An arginine on a strand of the target offers hydrogen bonds to a loop of the starting binder, amid a tyrosine, a proline and several lysines. The target is the C2 Aida-type domain of human Axin interactor, dorsalization-associated protein, and its partner is a 94-residue minibinder.

Target sequence: LPRLPSEPGMTLLTIRIEKIGLKDAGQCIDPYITVSVKDLNGIDLTPVQDTPVASRKEDTYVHFNVDIELQKHVEKLTKGAAIFFEFKHYKPKKRFTSTKCFAFMEMDEIKPGPIVIELYKKPTDFKRKKLQLLTKKPLYLHLHQTLH

Starting binder: MSLEEALARIVAINRRSPSRIYPFKEDSEDNYKKRQIFRALSPADRLKVIRILRYWYEGDDDDDDEGSGATPEEEALFRRAFRRFIARLEREAQ

Folding the sequences together gives this model.
Amino acid sequence: LPRLPSEPGMTLLTIRIEKIGLKDAGQCIDPYITVSVKDLNGIDLTPVQDTPVASRKEDTYVHFNVDIELQKHVEKLTKGAAIFFEFKHYKPKKRFTSTKCFAFMEMDEIKPGPIVIELYKKPTDFKRKKLQLLTKKPLYLHLHQTLH
Amino acid sequence: MSLEEALARIVAINRRSPSRIYPFKEDSEDNYKKRQIFRALSPADRLKVIRILRYWYEGDDDDDDEGSGATPEEEALFRRAFRRFIARLEREAQ
């Protein structure tokens, strides 16, 4: 989605999704990331956004290098909001696309520059109460934040 | 034909199958087409296709928490058909 108009005293966030590290990344079919912004109750604060399907894969990385424009000024996010990244791919046996793993970034992690975020096992827990770690070092979600 | 092209074609055949439970039905036109794709590959690529197909179709629980809606009987039929399909490919790759 396009970047929102600038407002004095307000901050806009651009997240570049660079790549995701997964043990079996090279075997994922039609991989993409769904980006959502949820409040503490798991309710969407902004429109959900999907990346294009990635065309560049390695054994342990899927490369996206796409920008996601946050559809709300950072100051207007409610307390306890988080940005969720759900990695999805086509599952040939089941013949549908669904989530493989997810990551999230809480409001206090909004800061210019690169960040790596650990991955959690599905199903996605928008309330962040029963997280099950998936990441084994050095396999993370790699993002780059730009504030406007 | 490259390994990547072959895998894409096999997935496309299964994706269009009228049967969600039996994409590897014995004596089917779809299985014949998939075997012809396999036979066009180099010996090294044949081994790689077998490994990847097992990953995609014999993977038990990790890739899907939601389930397909298949009954245990339908899952058993799927596994038997796939096992027979892949066993033939393995024999041909020797």

All structures and binding effects here are computed, not measured. Each variant makes substitutions in the template, the best binder so far, and is compared with it.

## Variant 1

Problem: Loop residue Glu26 has no lasting target contact. Does proline in its place make a weaker or stronger partner?

Solution: Probably weaker, by prediction, so the template stays. No reliable bound structure emerges; proline may restrict the loop unfavorably.

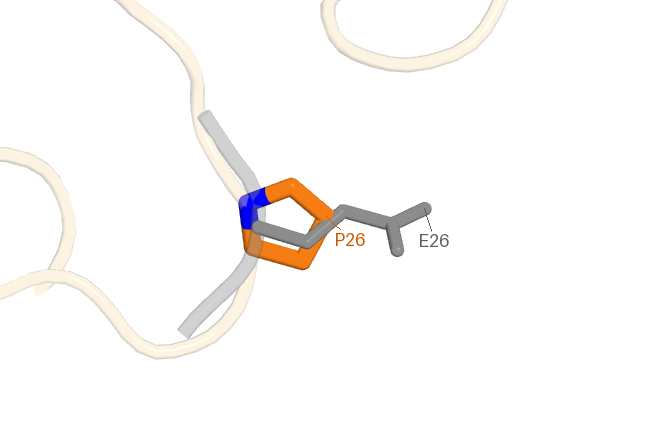
Proline in place of Glu26, with the old side chain gray and the new orange; target residues, blue elsewhere, are too distant to appear. Throughout, dashed lines are the polar contacts of just the one model drawn; only those that persist from model to model count as bonds in the text.

## Variant 2

Problem: Suppose tyrosine replaces Asn14, which grazes target Arg95, and tryptophan replaces Asp62, which has a backbone hydrogen bond to target Lys122. Would binding be poorer?

Solution: No, predicted binding is about as good, and neither substitution is kept. Tyr14 meets target Pro92, Lys93 and Arg95, while Trp62 lies against target Asp24, Gln27, Cys28 and His89. Extra contact need not bring a gain.

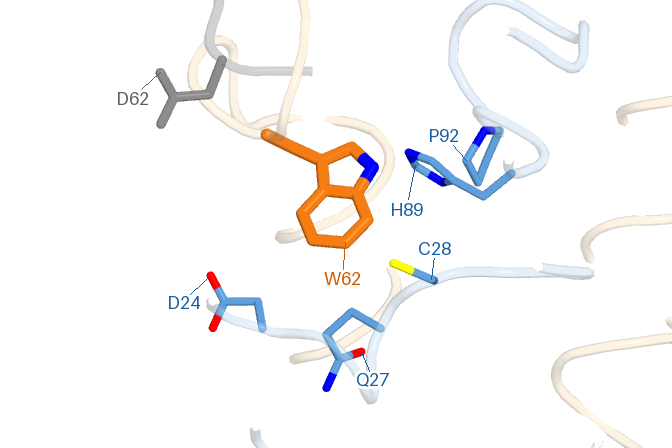
Tryptophan in place of Asp62 near target Asp24, Gln27, Cys28 and His89, with the old binder overlaid on the new pose.

## Variant 3

Problem: Leucine replaces Pro23, arginine Lys33, alanine Leu53 and proline Gly67. Of the originals, only Gly67 brushes the target, at Lys94 and Phe96. True or false: binding changes very little.

Solution: False; predicted binding deteriorates, and the template stands. No dependable complex is found. Altered loop flexibility or lost packing around helix 3 could be responsible.

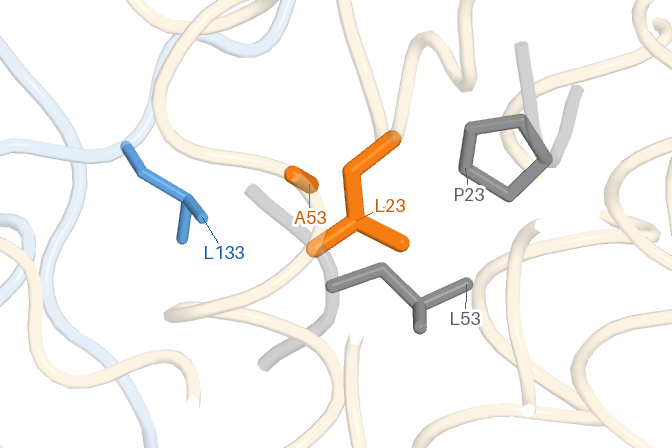
Leucine in place of Pro23 and alanine in place of Leu53, with target Leu133 and the old binder overlaid on the new pose.

## Variant 4

Problem: Arg15, in helix 1, forms a salt bridge with target Asp30 and rests on target Tyr90. Is the variant with tyrosine here a weaker or stronger partner?

Solution: Apparently neither, as modelled, so arginine stays. Tyr15 instead leans on target Arg95 and makes a backbone hydrogen bond to it. New contacts elsewhere, including a salt bridge from binder Arg51 to target Asp24, may offset the loss.

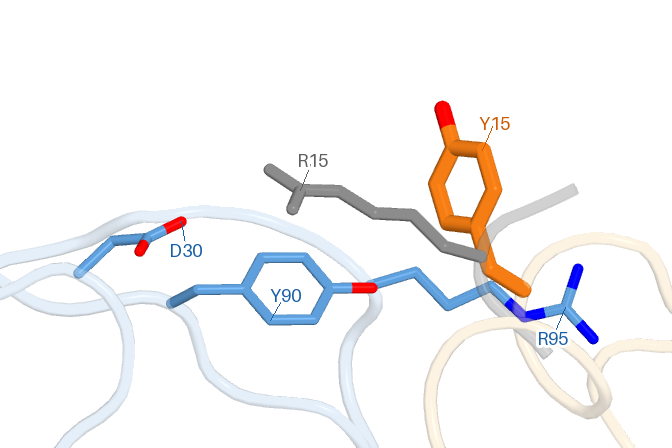
Tyrosine in place of Arg15, with target Asp30, Tyr90 and Arg95.

## Variant 5

Problem: In helix 3, Tyr55 hydrogen-bonds to target Asp24 and lies against target Gln27, which Ile52 grazes. Asp64 brushes target Lys94 and Lys122, and Arg79 sits near the like-charged target Lys93. Suppose threonine replaces Ile52, lysine Tyr55, glutamine Asp64 and aspartate Arg79. Would the binder be poorer?

Solution: Yes, it is predicted to be poorer and is dropped. Its placement becomes uncertain. Losing the ring and hydroxyl of Tyr55 is a plausible cause, though not an isolated one.

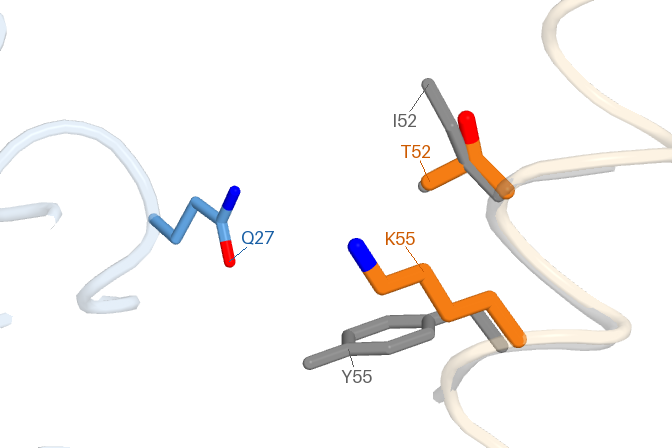
Lysine in place of Tyr55 and threonine in place of Ile52, with target Gln27 and the old binder overlaid on the new pose.

## Variant 6

Problem: Val11, in helix 1, nestles against target Ile29 and Tyr90. True or false: phenylalanine in its place changes binding very little.

Solution: Probably false; predicted binding seems to deteriorate, and valine stays. No convincing complex forms, perhaps because the ring is too large for this hydrophobic spot.

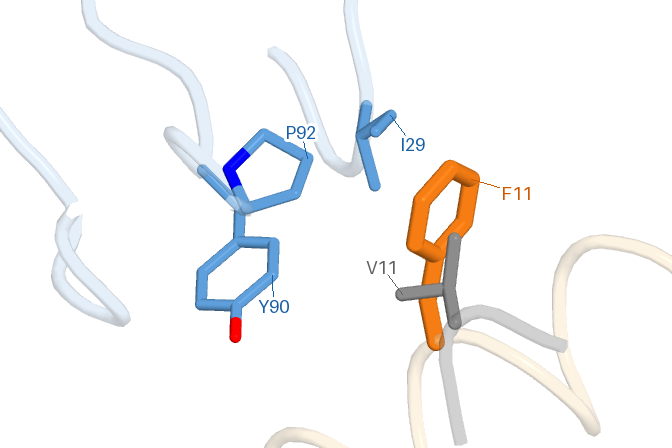
Phenylalanine in place of Val11, with target Ile29, Tyr90 and Pro92.

## Variant 7

Problem: Lysine replaces Arg46, which lacks stable target contact, and threonine replaces Ser68, which touches target Lys94. Is this a weaker or stronger partner?

Solution: Neither, the prediction suggests, and the template is unchanged. Lys46 remains uninvolved and Thr68 still touches target Lys94, as befits conservative substitutions.

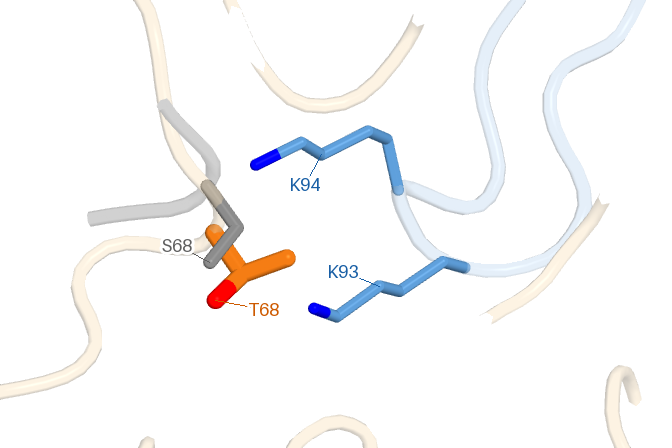
Threonine in place of Ser68, with target Lys93 and Lys94.

## Variant 8

Problem: Loop residue Ser17 makes a backbone hydrogen bond to target Arg95. Suppose alanine takes its place. Would the binder be poorer?

Solution: No, it is predicted to be better and becomes the template. Ala17 keeps the bond, which needs no hydroxyl, and binder Arg15 gains a backbone bond to the same arginine. Alanine may favor a loop shape suited to this pairing.

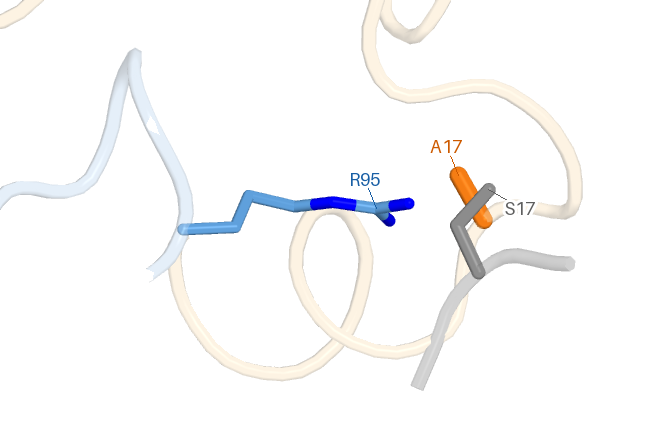
Alanine in place of Ser17, with target Arg95.

## Variant 9

Problem: Glutamate replaces Ala17, the backbone partner of target Arg95, and glutamine replaces Glu66, which skims target Phe96. True or false: binding changes very little.

Solution: True, as computed; neither is adopted. Glu17 keeps the backbone bond, while Gln66 settles against target Phe96 and gains a backbone bond to target Lys94. Losses elsewhere, including binder Arg15's bond to target Arg95, may cancel the gains.

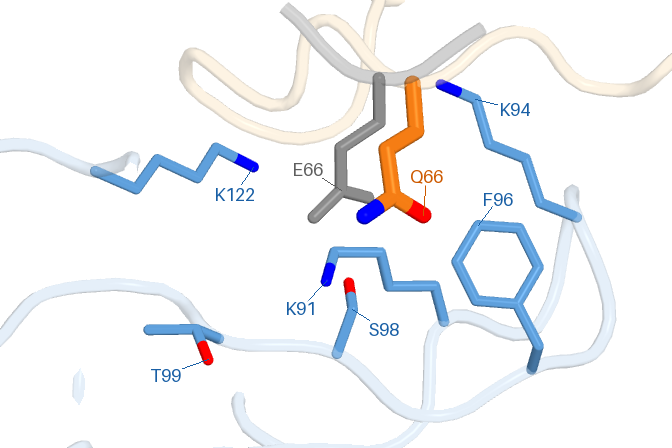
Glutamine in place of Glu66, with target residues including Lys94, Phe96 and Ser98.

## Variant 10

Problem: Tyrosine replaces Arg15, which now contacts target Tyr90 and Arg95. At positions without lasting target contact, aspartate replaces Glu26, glutamine Lys34 and methionine Ile86. Is this partner weaker or stronger?

Solution: Weaker, by prediction, and it is set aside. No trustworthy complex is available to explain why. Tyr15 alone is tolerated in the earlier template, so the other substitutions or the combination may matter.

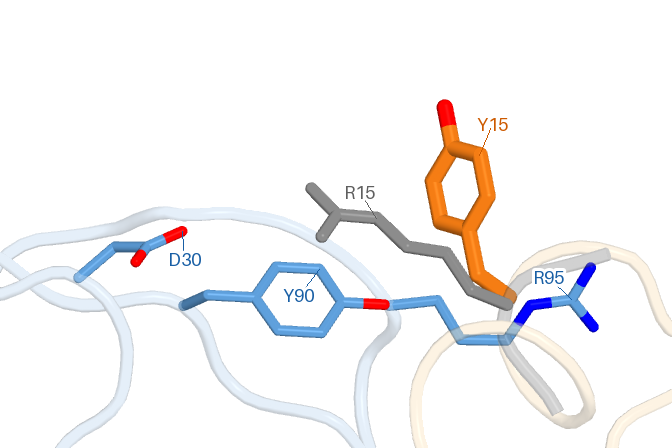
Tyrosine in place of Arg15, with target Asp30, Tyr90 and Arg95.

## Variant 11

Problem: Suppose the only substitution is glutamate in place of Ala17, beside target Arg95. Would the binder be poorer?

Solution: Yes, slightly, in the model, so alanine stays. Glu17 keeps the backbone bond but forms no salt bridge. The binder shifts: its Asp60 pairs with target Lys93, while its Val11 and Arg15 leave target Tyr90. That lost packing may contribute, and Gln66 may compensate in variant 9.

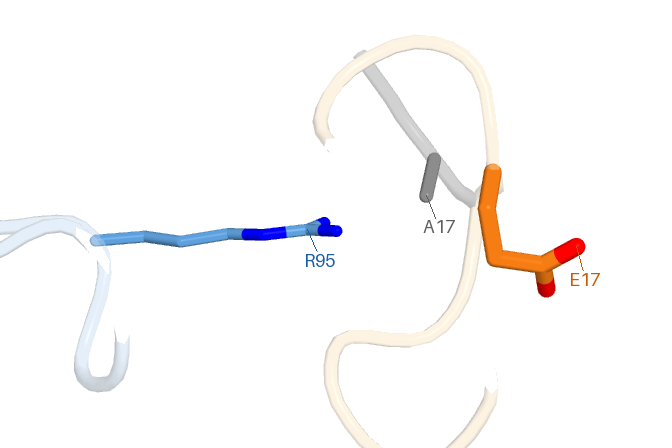
Glutamate in place of Ala17, with target Arg95.

## Variant 12

Problem: Phenylalanine replaces Arg15, which contacts target Tyr90 and Arg95, and arginine replaces Ile52, which rests on target Gln27. True or false: binding changes very little.

Solution: False; computed binding deteriorates, and both are discarded. Phe15 preserves the old contacts, Arg52 hydrogen-bonds to target Gln27, and target Lys93 switches its salt bridge from binder Glu75 to Asp60. These contacts do not readily explain the decline.

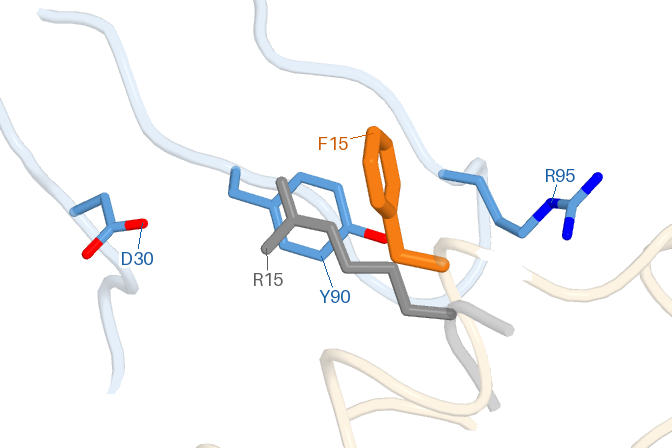
Phenylalanine in place of Arg15, with target Asp30, Tyr90 and Arg95.

## Variant 13

Problem: Isoleucine replaces Trp56, which lies against target Ile29 and Pro92 and hydrogen-bonds to the target backbone at Gln27. Glutamines replace Arg20 (touching target Lys94 and Arg95), Ser68 (grazing target Lys94) and Phe78 (touching target Lys93). Is this partner weaker or stronger?

Solution: Apparently neither, by prediction; the template stays. Ile56 retains only target Pro92, Gln20 and Gln78 disengage, and Gln68 reaches target Phe96. The binder shifts and its Arg15 pairs with target Asp30, possibly compensating.

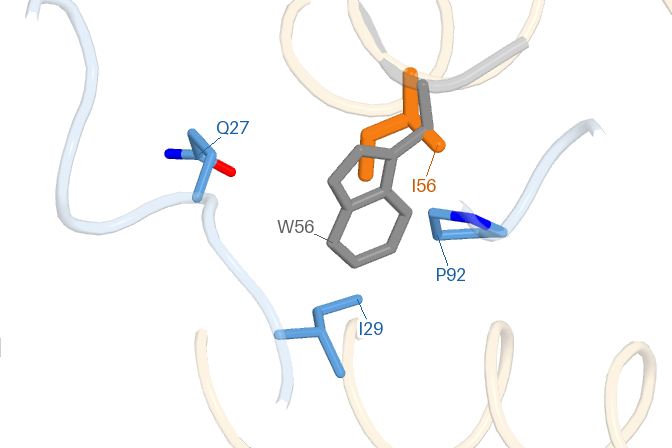
Isoleucine in place of Trp56, with target Gln27, Ile29 and Pro92.

## Variant 14

Problem: Tyr57, in helix 3, rests on target Pro92 and Lys93, and loop residue Gly67 brushes target Lys94. Suppose tryptophan replaces Tyr57 and serine replaces Gly67. Would the binder be poorer?

Solution: No, it is expected to be better and becomes the template. Trp57 keeps the packing and adds a hydrogen bond to the target backbone at Pro92, presumably through its ring NH. Ser67 skims target Phe96, and binder Arg15 regains its salt bridge with target Asp30. Either substitution could supply the gain.

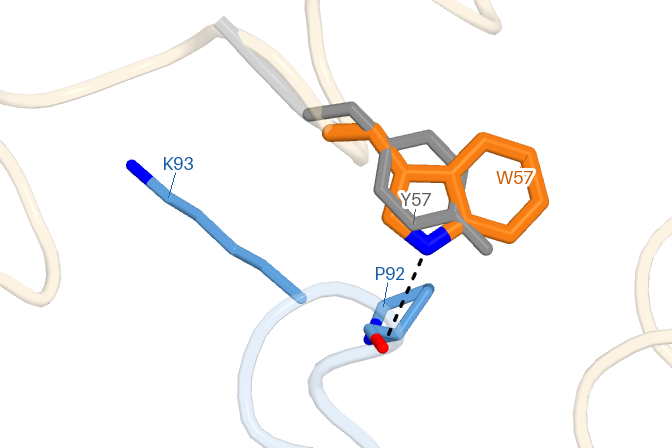
Tryptophan in place of Tyr57, with target Pro92 and Lys93.

## Variant 15

Problem: Tyrosine returns in place of Trp57, which contacts target Pro92 and Lys93. Alanine replaces Arg16, glutamate Tyr22 and glutamine Lys34, all positions without stable target contact. True or false: binding changes very little.

Solution: False; predicted binding improves, and all four are carried forward. Tyr57 keeps the packing without the hydrogen bond, Ala16 grazes target Arg95, and Glu22 and Gln34 stay uninvolved. Binder Asn14 now hydrogen-bonds to target Tyr90 and the backbone of target Pro92. Reduced positive charge may suit this lysine-rich site, but no single substitution can be credited.

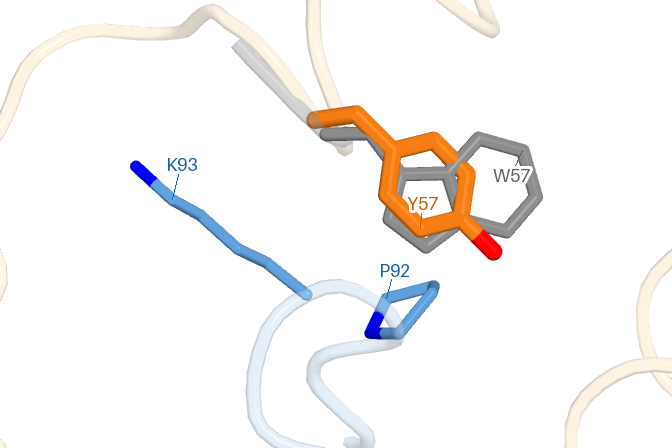
Tyrosine in place of Trp57, with target Pro92 and Lys93.

## Variant 16

Problem: Loop residue Asp63 now only brushes target Lys94. Does serine in its place make a weaker or stronger partner?

Solution: Apparently neither, as computed, so aspartate stays. Ser63 makes no lasting contact, while binder Asp61 and Glu66 form salt bridges with target Lys122 and Lys91, respectively. The loop's acidic residues may be able to stand in for one another.

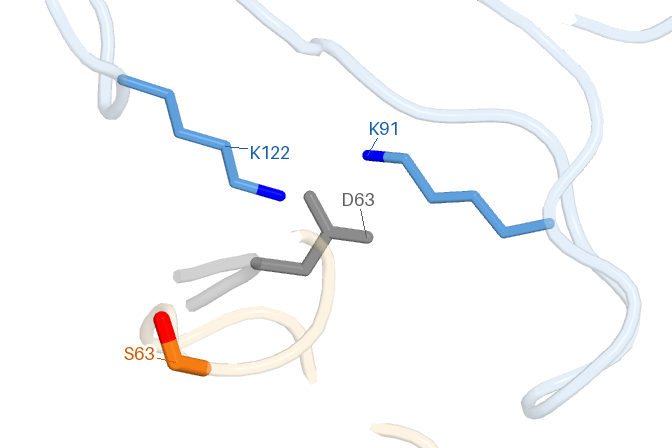
Serine in place of Asp63, with target Lys91 and Lys122.

## What the target wants

The best design is variant 15, predicted to bind far better than the start, with moderate confidence in its interface. It carries alanine in place of both Arg16 and Ser17, glutamate in place of Tyr22, glutamine in place of Lys34 and serine in place of Gly67.

Final binder: MSLEEALARIVAINRAAPSRIEPFKEDSEDNYKQRQIFRALSPADRLKVIRILRYWYEGDDDDDDESSGATPEEEALFRRAFRRFIARLEREAQ

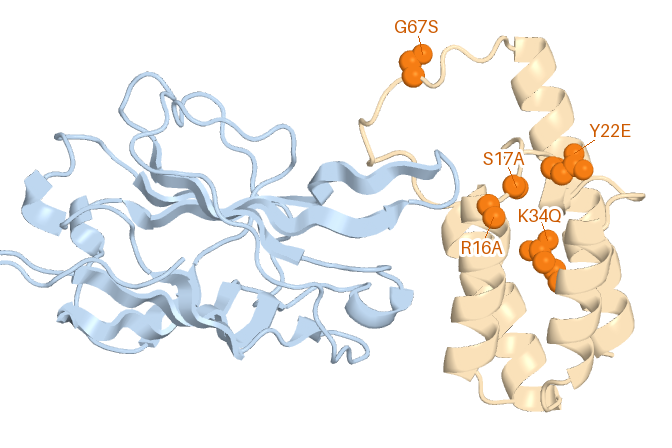
The final complex, with the target pale blue, the binder pale orange and side chains that differ from the start as orange spheres.

The predictions favor backbone hydrogen bonds to target Arg95 from binder positions 14, 17 and 19, with alanine preferred to serine or glutamate at 17. In helix 1, compact, hydrophobic Val11 fits target Ile29 and Tyr90, and polar Asn14 bonds to target Tyr90 and Pro92. Binder Arg15 pairs with target Asp30, although that salt bridge appears replaceable.

In helix 3, the favored design sets aromatic Tyr55, Trp56 and Tyr57 against target Asp24, Gln27, Ile29, Pro92 and Lys93, with some latitude at binder positions 56 and 57. An acidic binder loop lies beside the target's lysines.

The predictions caution against a bulky ring at 11 and proline at 26, both probably harmful. Substitutions at 52, 53 and 55 appear only in combinations predicted to be weaker, so their individual effects remain uncertain.